# Nanobody mutations against an AraC-type arabinose-binding/dimerisation domain

Target, from a Chloroflexota protein containing this domain: MRIERADPTADKGWHAGPWNSNLTISVGYANEGVDDPHVHKRITEIYLVARGTSEMRVEQETVTLEAGDMIIIDPGEAHTFLSSSPEYFHFVVHVPGLSADEAHAERSSVSRSRLGLR

Starting nanobody (VHH): QVQLQESGGGLVQPGGSLRLSCAASGFDFSYYRMYWVRQAPEKGLEWVSTIRSDGSKIYYKDSVKGRFTVSRDNAKNTLYLQMNSLKPEDAAQYYCARDYSGYDDYYYRGQGTQVTVSS

Folding the sequences together gives this model.
């Protein structure tokens, strides 16, 4: 049995992945819905909203997420967060789980205009 | 590119005050949670304070609570740390910081500003 606890003072973090477990996925968390606009080449991202609300932009679509919601973002889908409520908290799963170096290498920044944002 | 520039450090006596500033550019400052961290000689980075993107949640290391006040001005893309009742153990290089991916704590940092406390 293993328990991982979120740090409420941090923006986000990773509980477990291939670097510290036998998992083939990575599991992280966030206390705030914020990220640079980006796209993954290999990673499927799964967001699991545990508390509060957020708005995401995925390609040209804006969606609102609230506690109990899940969103799956496929490789090649550019996305970002637009806002989140003060109490917001989500888990994130990467499939497959990669090391930090591998995850950074397969992630690309995109412009706001790629998402139809100013 | 993300740029952070700290300023306002200096030499003060125990019990004195300093106000640090951090100028941010190259990203939309108002979307990001920001941190103050510090590093004393031959020590690792030590977390000092966190402030949410909209300022609605603020956290402090226990040893600075009540003496330090973090704030932000999103219109000026600036983060502040008001440090009162300074103690010798507060002497360090102070950095403002922003995360990137959650793998590396305080991934984006500036050059830092030195705070020295001596009689």
């Amino acid at each position: 049995m293993r328990i991982e606890r979120a740090d409420p003072t941090a923006d986000k973090g990773w509980h477990a992945g291939p670097w510290n477990s036998n998992l083939t996925i990575s599991v992280g968390y966030a206390n705030e819905g914020v990220d640079d606009p980006h796209v993954h080449k290999r990673i499927t991202e799964i967001y699991l909203v545990a508390r509060g609300t957020s708005e995401m932009r995925v390609e040209q679509e804006t969606v609102t997420l609230e506690a109990g919601d899940m969103i799956i973002i496929d490789p090649g889908e550019a996305h970002t967060f637009l806002s989140s409520s003060p109490e917001y908290f989500h888990f994130v799963v990467h499939v497959p789980g990669l090391s930090a170096d591998e995850a950074h290498a397969e992630r690309s920044s995109v412009s706001r205009s790629r998402l139809g944002l100013r | 590119q993300v740029q952070l520039q700290e300023s306002g450090g200096g030499l003060v006596q125990p019990g004195g005050s300093l106000r640090l500033s951090c100028a941010a550019s190259g990203f939309d400052f108002s979307y990001y949670r920001m941190y103050w961290v510090r590093q004393a000689p031959e020590k690792g980075l030590e977390w000092v304070s966190t402030i949410r993107s909209d300022g609605s949640k603020i956290y402090y290391k226990d040893s600075v609570k009540g003496r330090f006040t973090v704030s932000r001005d999103n219109a000026k893309n600036t983060l502040y740390l008001q440090m009162n009742s300074l103690k010798p153990e507060d002497a360090a290089q102070y950095y403002c910081a922003r995360d990137y991916s959650g793998y590396d704590d305080y991934y984006y940092r500036g050059q830092g500003t030195q705070v020295t406390v001596s009689s």

Residues are numbered sequentially along each chain, without an antibody scheme. The site took in the target's P8–D11 and N31–D36 loops, the stretch around S84, and a patch formed by W14, W19 and the helix bearing A100, A103 and H104. All structures and binding outcomes here were computed predictions, and none was measured in an assay.

## The loops around target P86 and D11

The first mutant was D54N, in CDR2, where the aspartate had only grazed target P86. For D54N, predicted binding to the target was far lower. The mutant could not be placed on the target with confidence, and so faint a contact did not explain so large a loss. The starting design remained the running best.

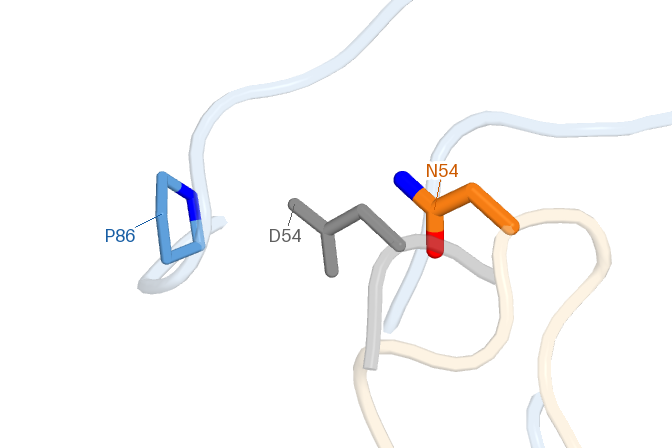
D54N beside target P86, with the old side chain in gray, the new one in orange and the target in blue. Each close-up shows one of several predicted models, with close polar atoms joined by dashes; the text counts only contacts that most of the models share.

R33A+D99R changed CDR1 and CDR3 together. Binder R33 had lain against target A10 and D11, hydrogen-bonded to the backbone of P8 and A10, and formed a salt bridge with E32. Binder D99 had sat against target D11, another acid. The predicted affinity of the double mutant exceeded that of the running best. Binder A33 still touched target D11, and R99 hydrogen-bonded to the target's K12 backbone, while binder R52 shifted from the target's S84–P86 stretch toward N31. Relief of repulsion near D11 was a plausible cause, though neither mutation was tested alone. Both were carried forward.

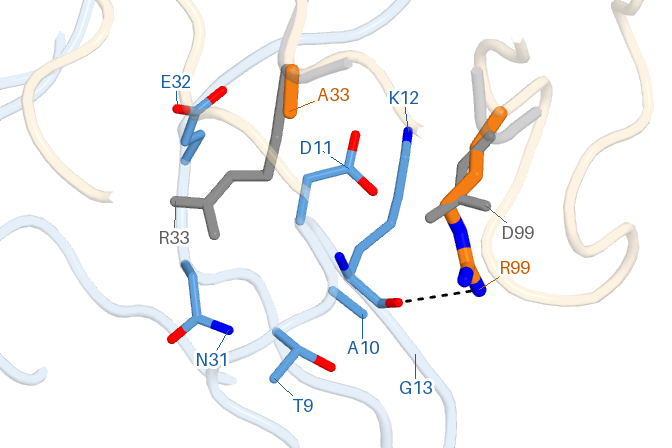
R33A+D99R with target A10, D11, K12 and E32.

## CDR3 and the patch around target W14

Y103M replaced a CDR3 tyrosine that had rested against target W14, W19, A100 and A103 and hydrogen-bonded to the L98 backbone. This alteration loosened the binder's predicted grip. Methionine kept only target W14 and A100, suggesting that a slim, flexible chain covered this nonpolar patch less well than a ring. The tyrosine stayed.

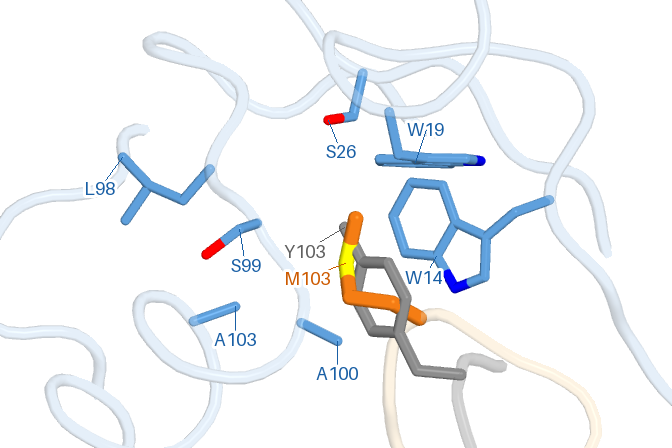
Y103M with target W14, W19, L98, A100 and A103.

The next change, Y103A, cut the same tyrosine back to a methyl group, removing the ring that met the target's tryptophans. The modelled hold on the target became far looser. No reliable bound arrangement emerged, consistent with the binder needing a sizeable side chain here as an anchor. The mutant was dropped.

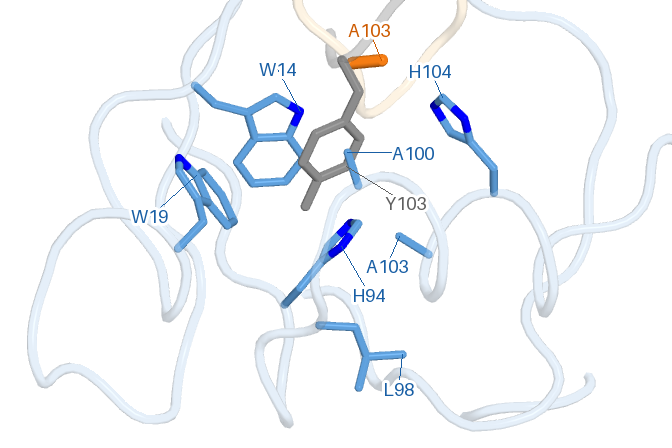
Y103A with target W14, W19, A100 and H104.

G102Q+Y103I put isoleucine in place of that tyrosine and also replaced the neighboring glycine, which had brushed target K12, G13 and W14. The pair was a predicted regression from the running best. Binder Q102 lay against target K12 and W14 and made hydrogen bonds with G13, W14 and Y29. Binder I103 touched the target helix at A100, A103 and H104 but reached neither tryptophan. Losing the ring may have outweighed the added hydrogen bonds, and neither mutation was kept.

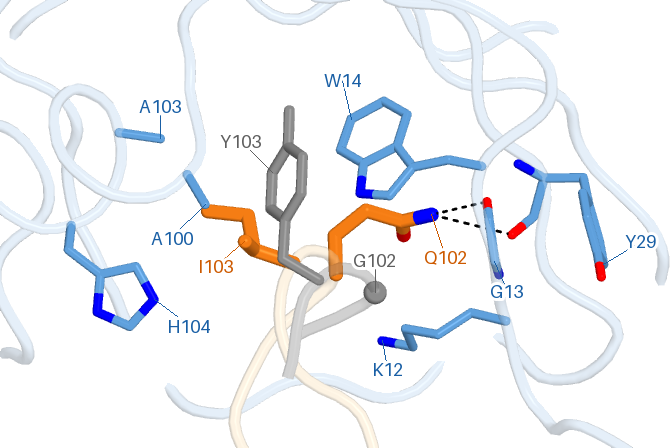
G102Q+Y103I with target K12, W14, Y29, A100 and H104.

Y103W exchanged the tyrosine, with its hydrogen bond to target L98, for a larger aromatic residue. The computed interaction with the target benefited. Tryptophan gave up that bond but retained target W14, W19, A100 and A103 and added S99 and H104. Broad aromatic coverage therefore seemed to matter more here than the hydroxyl. Y103W joined the running best.

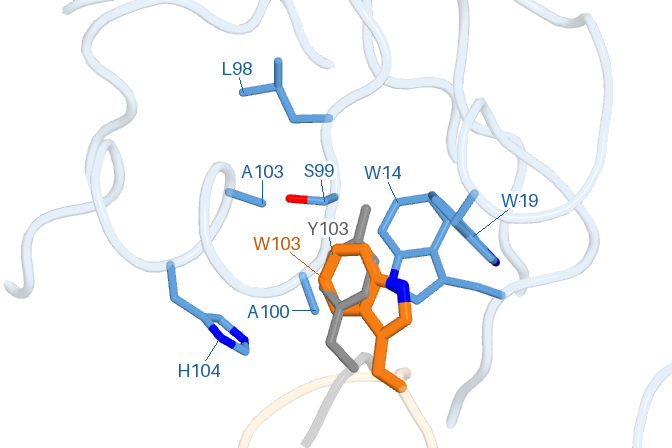
Y103W with target W14, W19, S99, A100 and H104.

## Along the target's strands and adjoining loops

R99K swapped one positive side chain for another in CDR3, where the arginine now formed a salt bridge with target D11. For R99K, predicted binding was lower. Lysine hydrogen-bonded to the target's K12 backbone without making the salt bridge. Charge alone was apparently not enough, perhaps because arginine's longer reach and flat guanidinium group suited the aspartate better. R99 was retained.

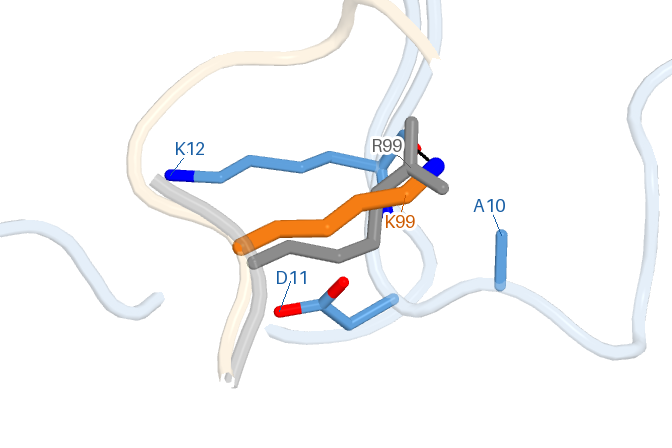
R99K with target A10, D11 and K12.

Y31R+G102Y altered two lightly engaged positions. In CDR1, Y31 had skimmed target E32, V34 and L82, while in CDR3, G102 had skimmed target K12, G13 and W14. The affinity expected of this pair surpassed that of the running best. Binder R31 settled against target V34 and L82 and hydrogen-bonded to the backbone of G33, F81 and L82, as arginine readily does with exposed carbonyls. Binder Y102 covered target K12–W14, A30 and V92 and hydrogen-bonded to H90. Either set of contacts could have supplied the gain, and both mutations were carried forward.

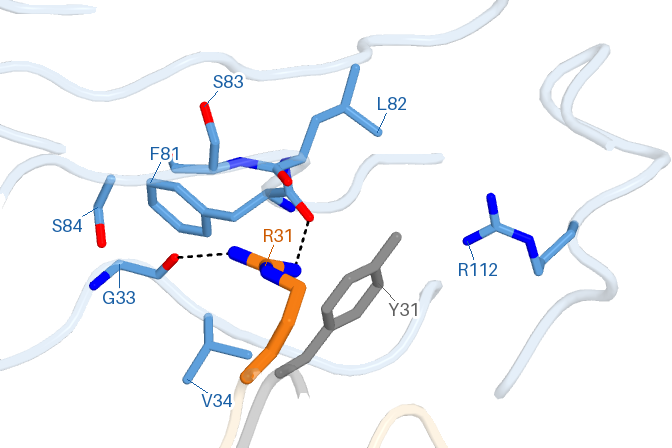
Y31R with target G33, V34, F81 and L82.

Y100D+Y102G removed two CDR3 rings. Binder Y100 had made only glancing contact with target K12, D35, D36, H104 and R107, whereas Y102 had lain along target K12–W14 and bonded to H90. The effect on the predicted hold was a loosening. Binder D100 merely grazed target H104, and G102 grazed target K12 and H104. Lost packing or a more flexible loop may have been responsible, but the new acid's share could not be separated. Both tyrosines stayed.

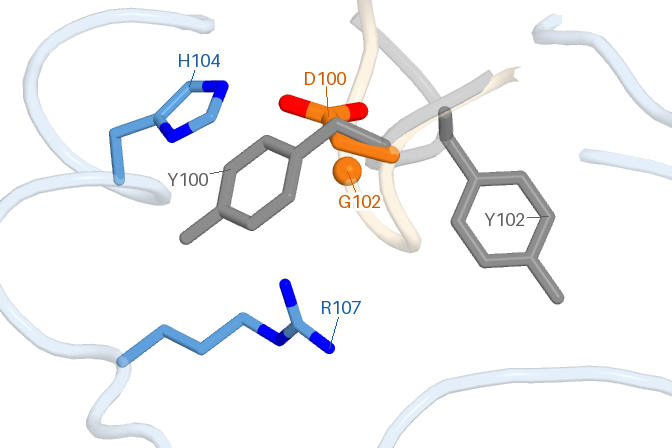
Y100D+Y102G with target H104 and R107, the old binder laid onto the new pose.

R52W+W103L added a tryptophan to CDR2 and took one from CDR3. Binder R52 had touched target N31 and E32 and hydrogen-bonded to the P8 backbone, and binder W103 had covered target W14, W19, S99 and A100. In the prediction, this mutant was a step back from the running best. Binder W52 spread over target T9–D11, N31 and E32, but L103 held only target W14 and A100. That echoed the methionine mutant and made the leucine a likely, though unproven, cause. The pair was set aside.

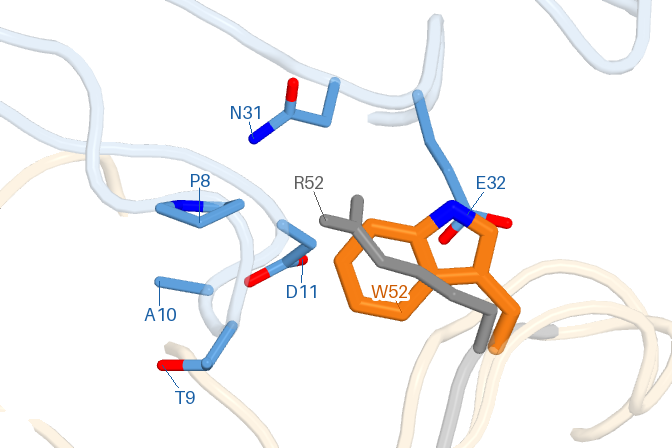
R52W with target T9, A10, D11, N31 and E32.

Y102A trimmed the binder tyrosine that had contacted target K12–W14, A30, H90 and V92. The modelled interaction was essentially unaffected. Alanine kept target K12–W14, and binder S101 and Y106 picked up contacts with target H104. The ring thus appeared dispensable, so the earlier gain from Y31R+G102Y may have come from R31, from replacing glycine, or from both. The running best kept Y102.

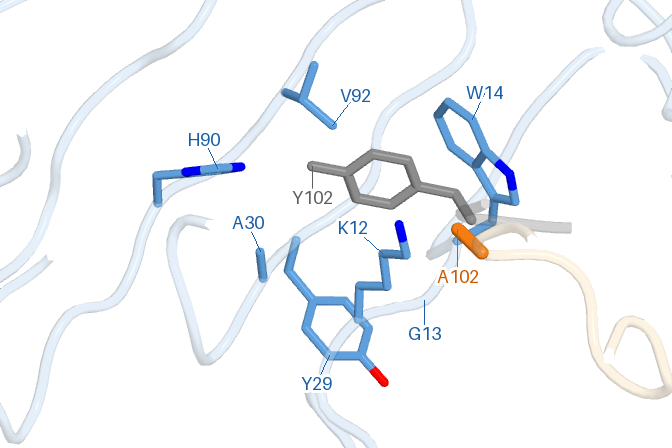
Y102A with target K12, G13, W14, H90 and V92.

## CDR3 between target H104 and D36

Y106D put an acid at a CDR3 position that had made no lasting contact with the target. For Y106D, predicted binding was higher. The aspartate hydrogen-bonded to target H104, binder Y102 gained a main-chain hydrogen bond with target W14, and binder Y35 closed against target D11. A carboxylate is a good acceptor for a histidine's ring NH, and this pairing may have helped seat the loop. Y106D was carried forward.

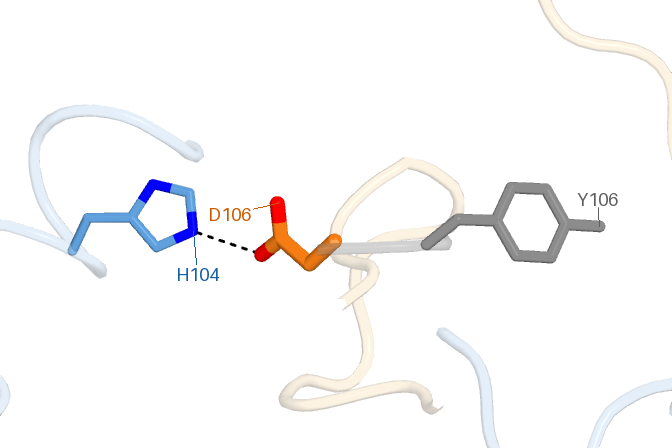
Y106D with target H104, the old binder laid onto the new pose.

Y102G+W103Y restored two starting residues. Binder Y102 had been touching target K12–W14, Y29, H90 and V92, and W103 had occupied the patch at target W14 and W19. The computed affinity trailed that of the running best. Binder Y103 still covered the patch and regained its bond to target L98, but G102 scarcely met the target's K12–W14 strand. Both reversions may have contributed, since tyrosine had already done less well than tryptophan at 103. Neither was kept.

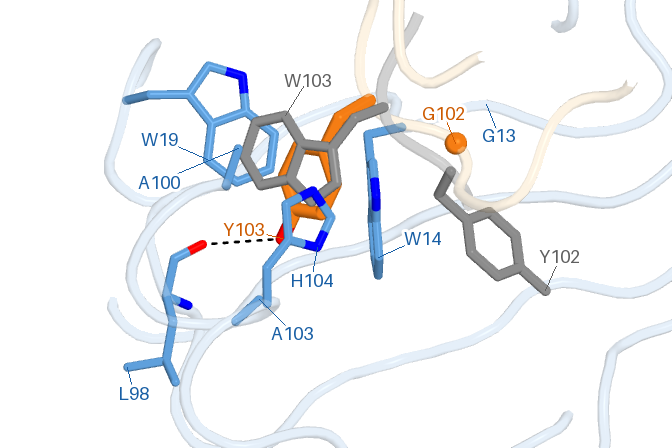
Y102G+W103Y with target G13, W14, W19, L98 and A100.

R98Y altered the base of CDR3, where the arginine had formed a salt bridge with target D36. The binder's predicted grip was thereby loosened. Tyrosine made only faint contact with D36, and the simplest reading was that a neutral ring could not replace the charge pair. R98 stayed.

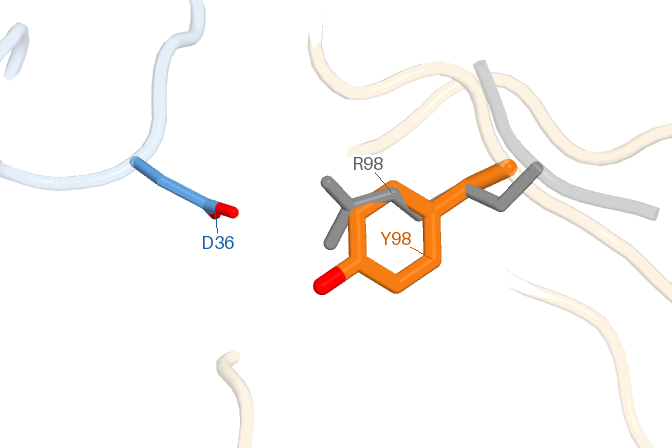
R98Y with target D36.

The change Y102V+W103F placed smaller nonpolar residues where the binder's tyrosine had bonded to target W14 and H90 and its tryptophan had met target W14, W19, S99 and A100. The expected hold was much looser. Binder V102 still touched target K12–W14 but lost Y29, V92 and the hydrogen bonds, while binder F103 lost target S99. Because alanine had been tolerated at 102, removing that ring was unlikely to be the whole explanation. Valine's branching near the backbone, the smaller ring at 103, or both may have hurt. The mutant was dropped.

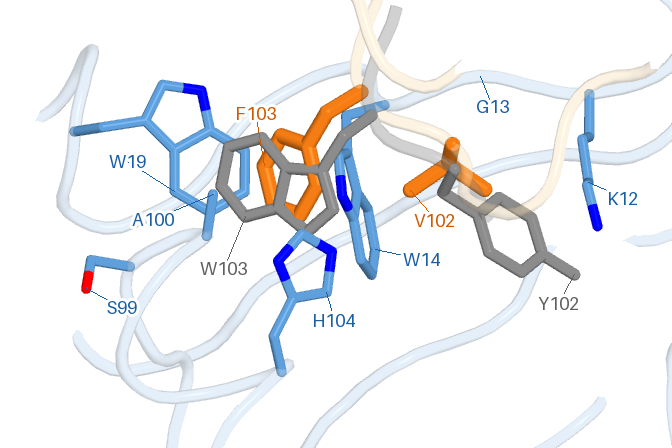
Y102V+W103F with target K12, W14, W19, S99 and A100.

## CDR1 and CDR2 on the loops around target T9 and V34

Y32M+Y59N replaced a tyrosine in each of CDR1 and CDR2. Binder Y32 had leaned on target V34 and hydrogen-bonded to D36, and binder Y59 had rested on target P8 and T9. The result was a predicted regression from the running best. Binder M32 touched target D35 and D36 without the hydrogen bond, and N59 kept only target T9. Binder R31 also lost target G33, V34 and F81, hinting that Y32 had helped position its neighbor, although either mutation could have been costly. Both tyrosines were retained.

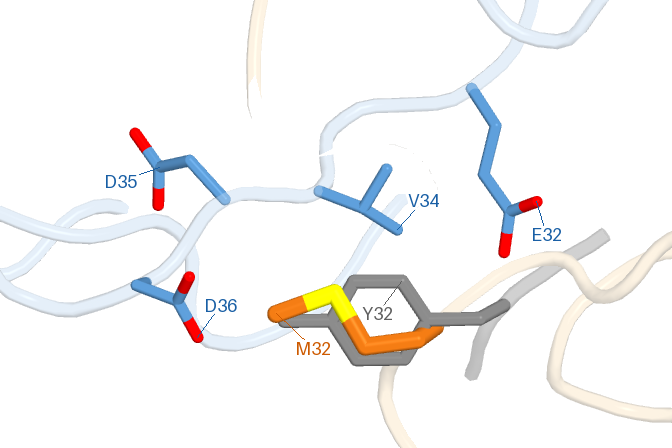
Y32M with target E32, V34, D35 and D36.

R52M removed the charge from the CDR2 residue that had met target N31 and E32 and bonded to the P8 backbone. The predicted interaction was about the same. Methionine lay against target A10, D11 and E32. Binder A33 gained a backbone hydrogen bond to target E32, while binder K57 lost its salt bridge with target E87. These gains and losses may have roughly cancelled, and the running best kept R52.

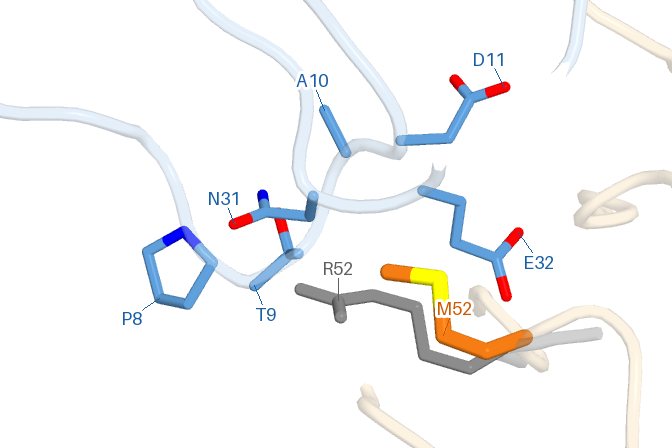
R52M with target P8, A10, D11, N31 and E32.

## The whole interface

The best design overall carried Y31R+R33A+D99R+G102Y+Y103W+Y106D. Its interface was modelled with confidence, and it was predicted to bind far better than the start.

Final sequence: QVQLQESGGGLVQPGGSLRLSCAASGFDFSRYAMYWVRQAPEKGLEWVSTIRSDGSKIYYKDSVKGRFTVSRDNAKNTLYLQMNSLKPEDAAQYYCARRYSYWDDDYYRGQGTQVTVSS

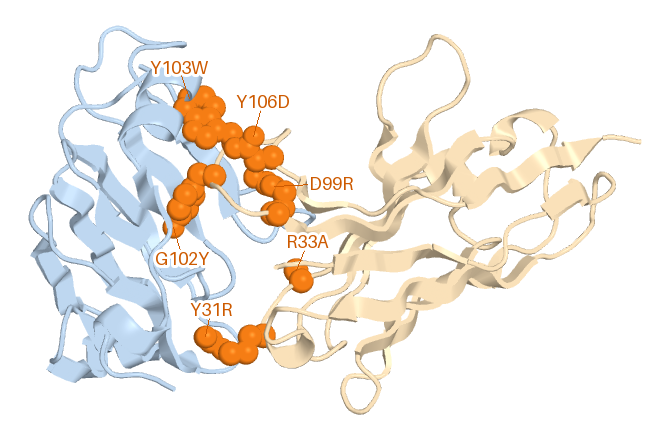
The final complex, with the target in pale blue, the binder in pale orange and the side chains that differ from the start as orange spheres.

The predictions favored a large aromatic side chain at binder position 103, best of all tryptophan, against target W14, W19 and A100. They also favored specific polar partners around it: binder R98 for target D36, binder R99 for target D11 and the K12 backbone, and binder D106 for target H104. Binder R31, bonded to the target backbone near G33 and L82, and binder A33, beside target D11, each arrived in a favorable pair, so their separate worth remained uncertain. Binder position 102 accepted tyrosine or alanine along target K12–W14, and position 52 accepted arginine or methionine.

Within the binder, the predictions argued against non-aromatic residues at 103, lysine at 99, tyrosine at 98, and replacing Y32 and Y59 together. Glycine or valine at 102 looked unfavorable, though only in double mutants. They also favored keeping binder D54, where even asparagine was very costly although the aspartate hardly met the target.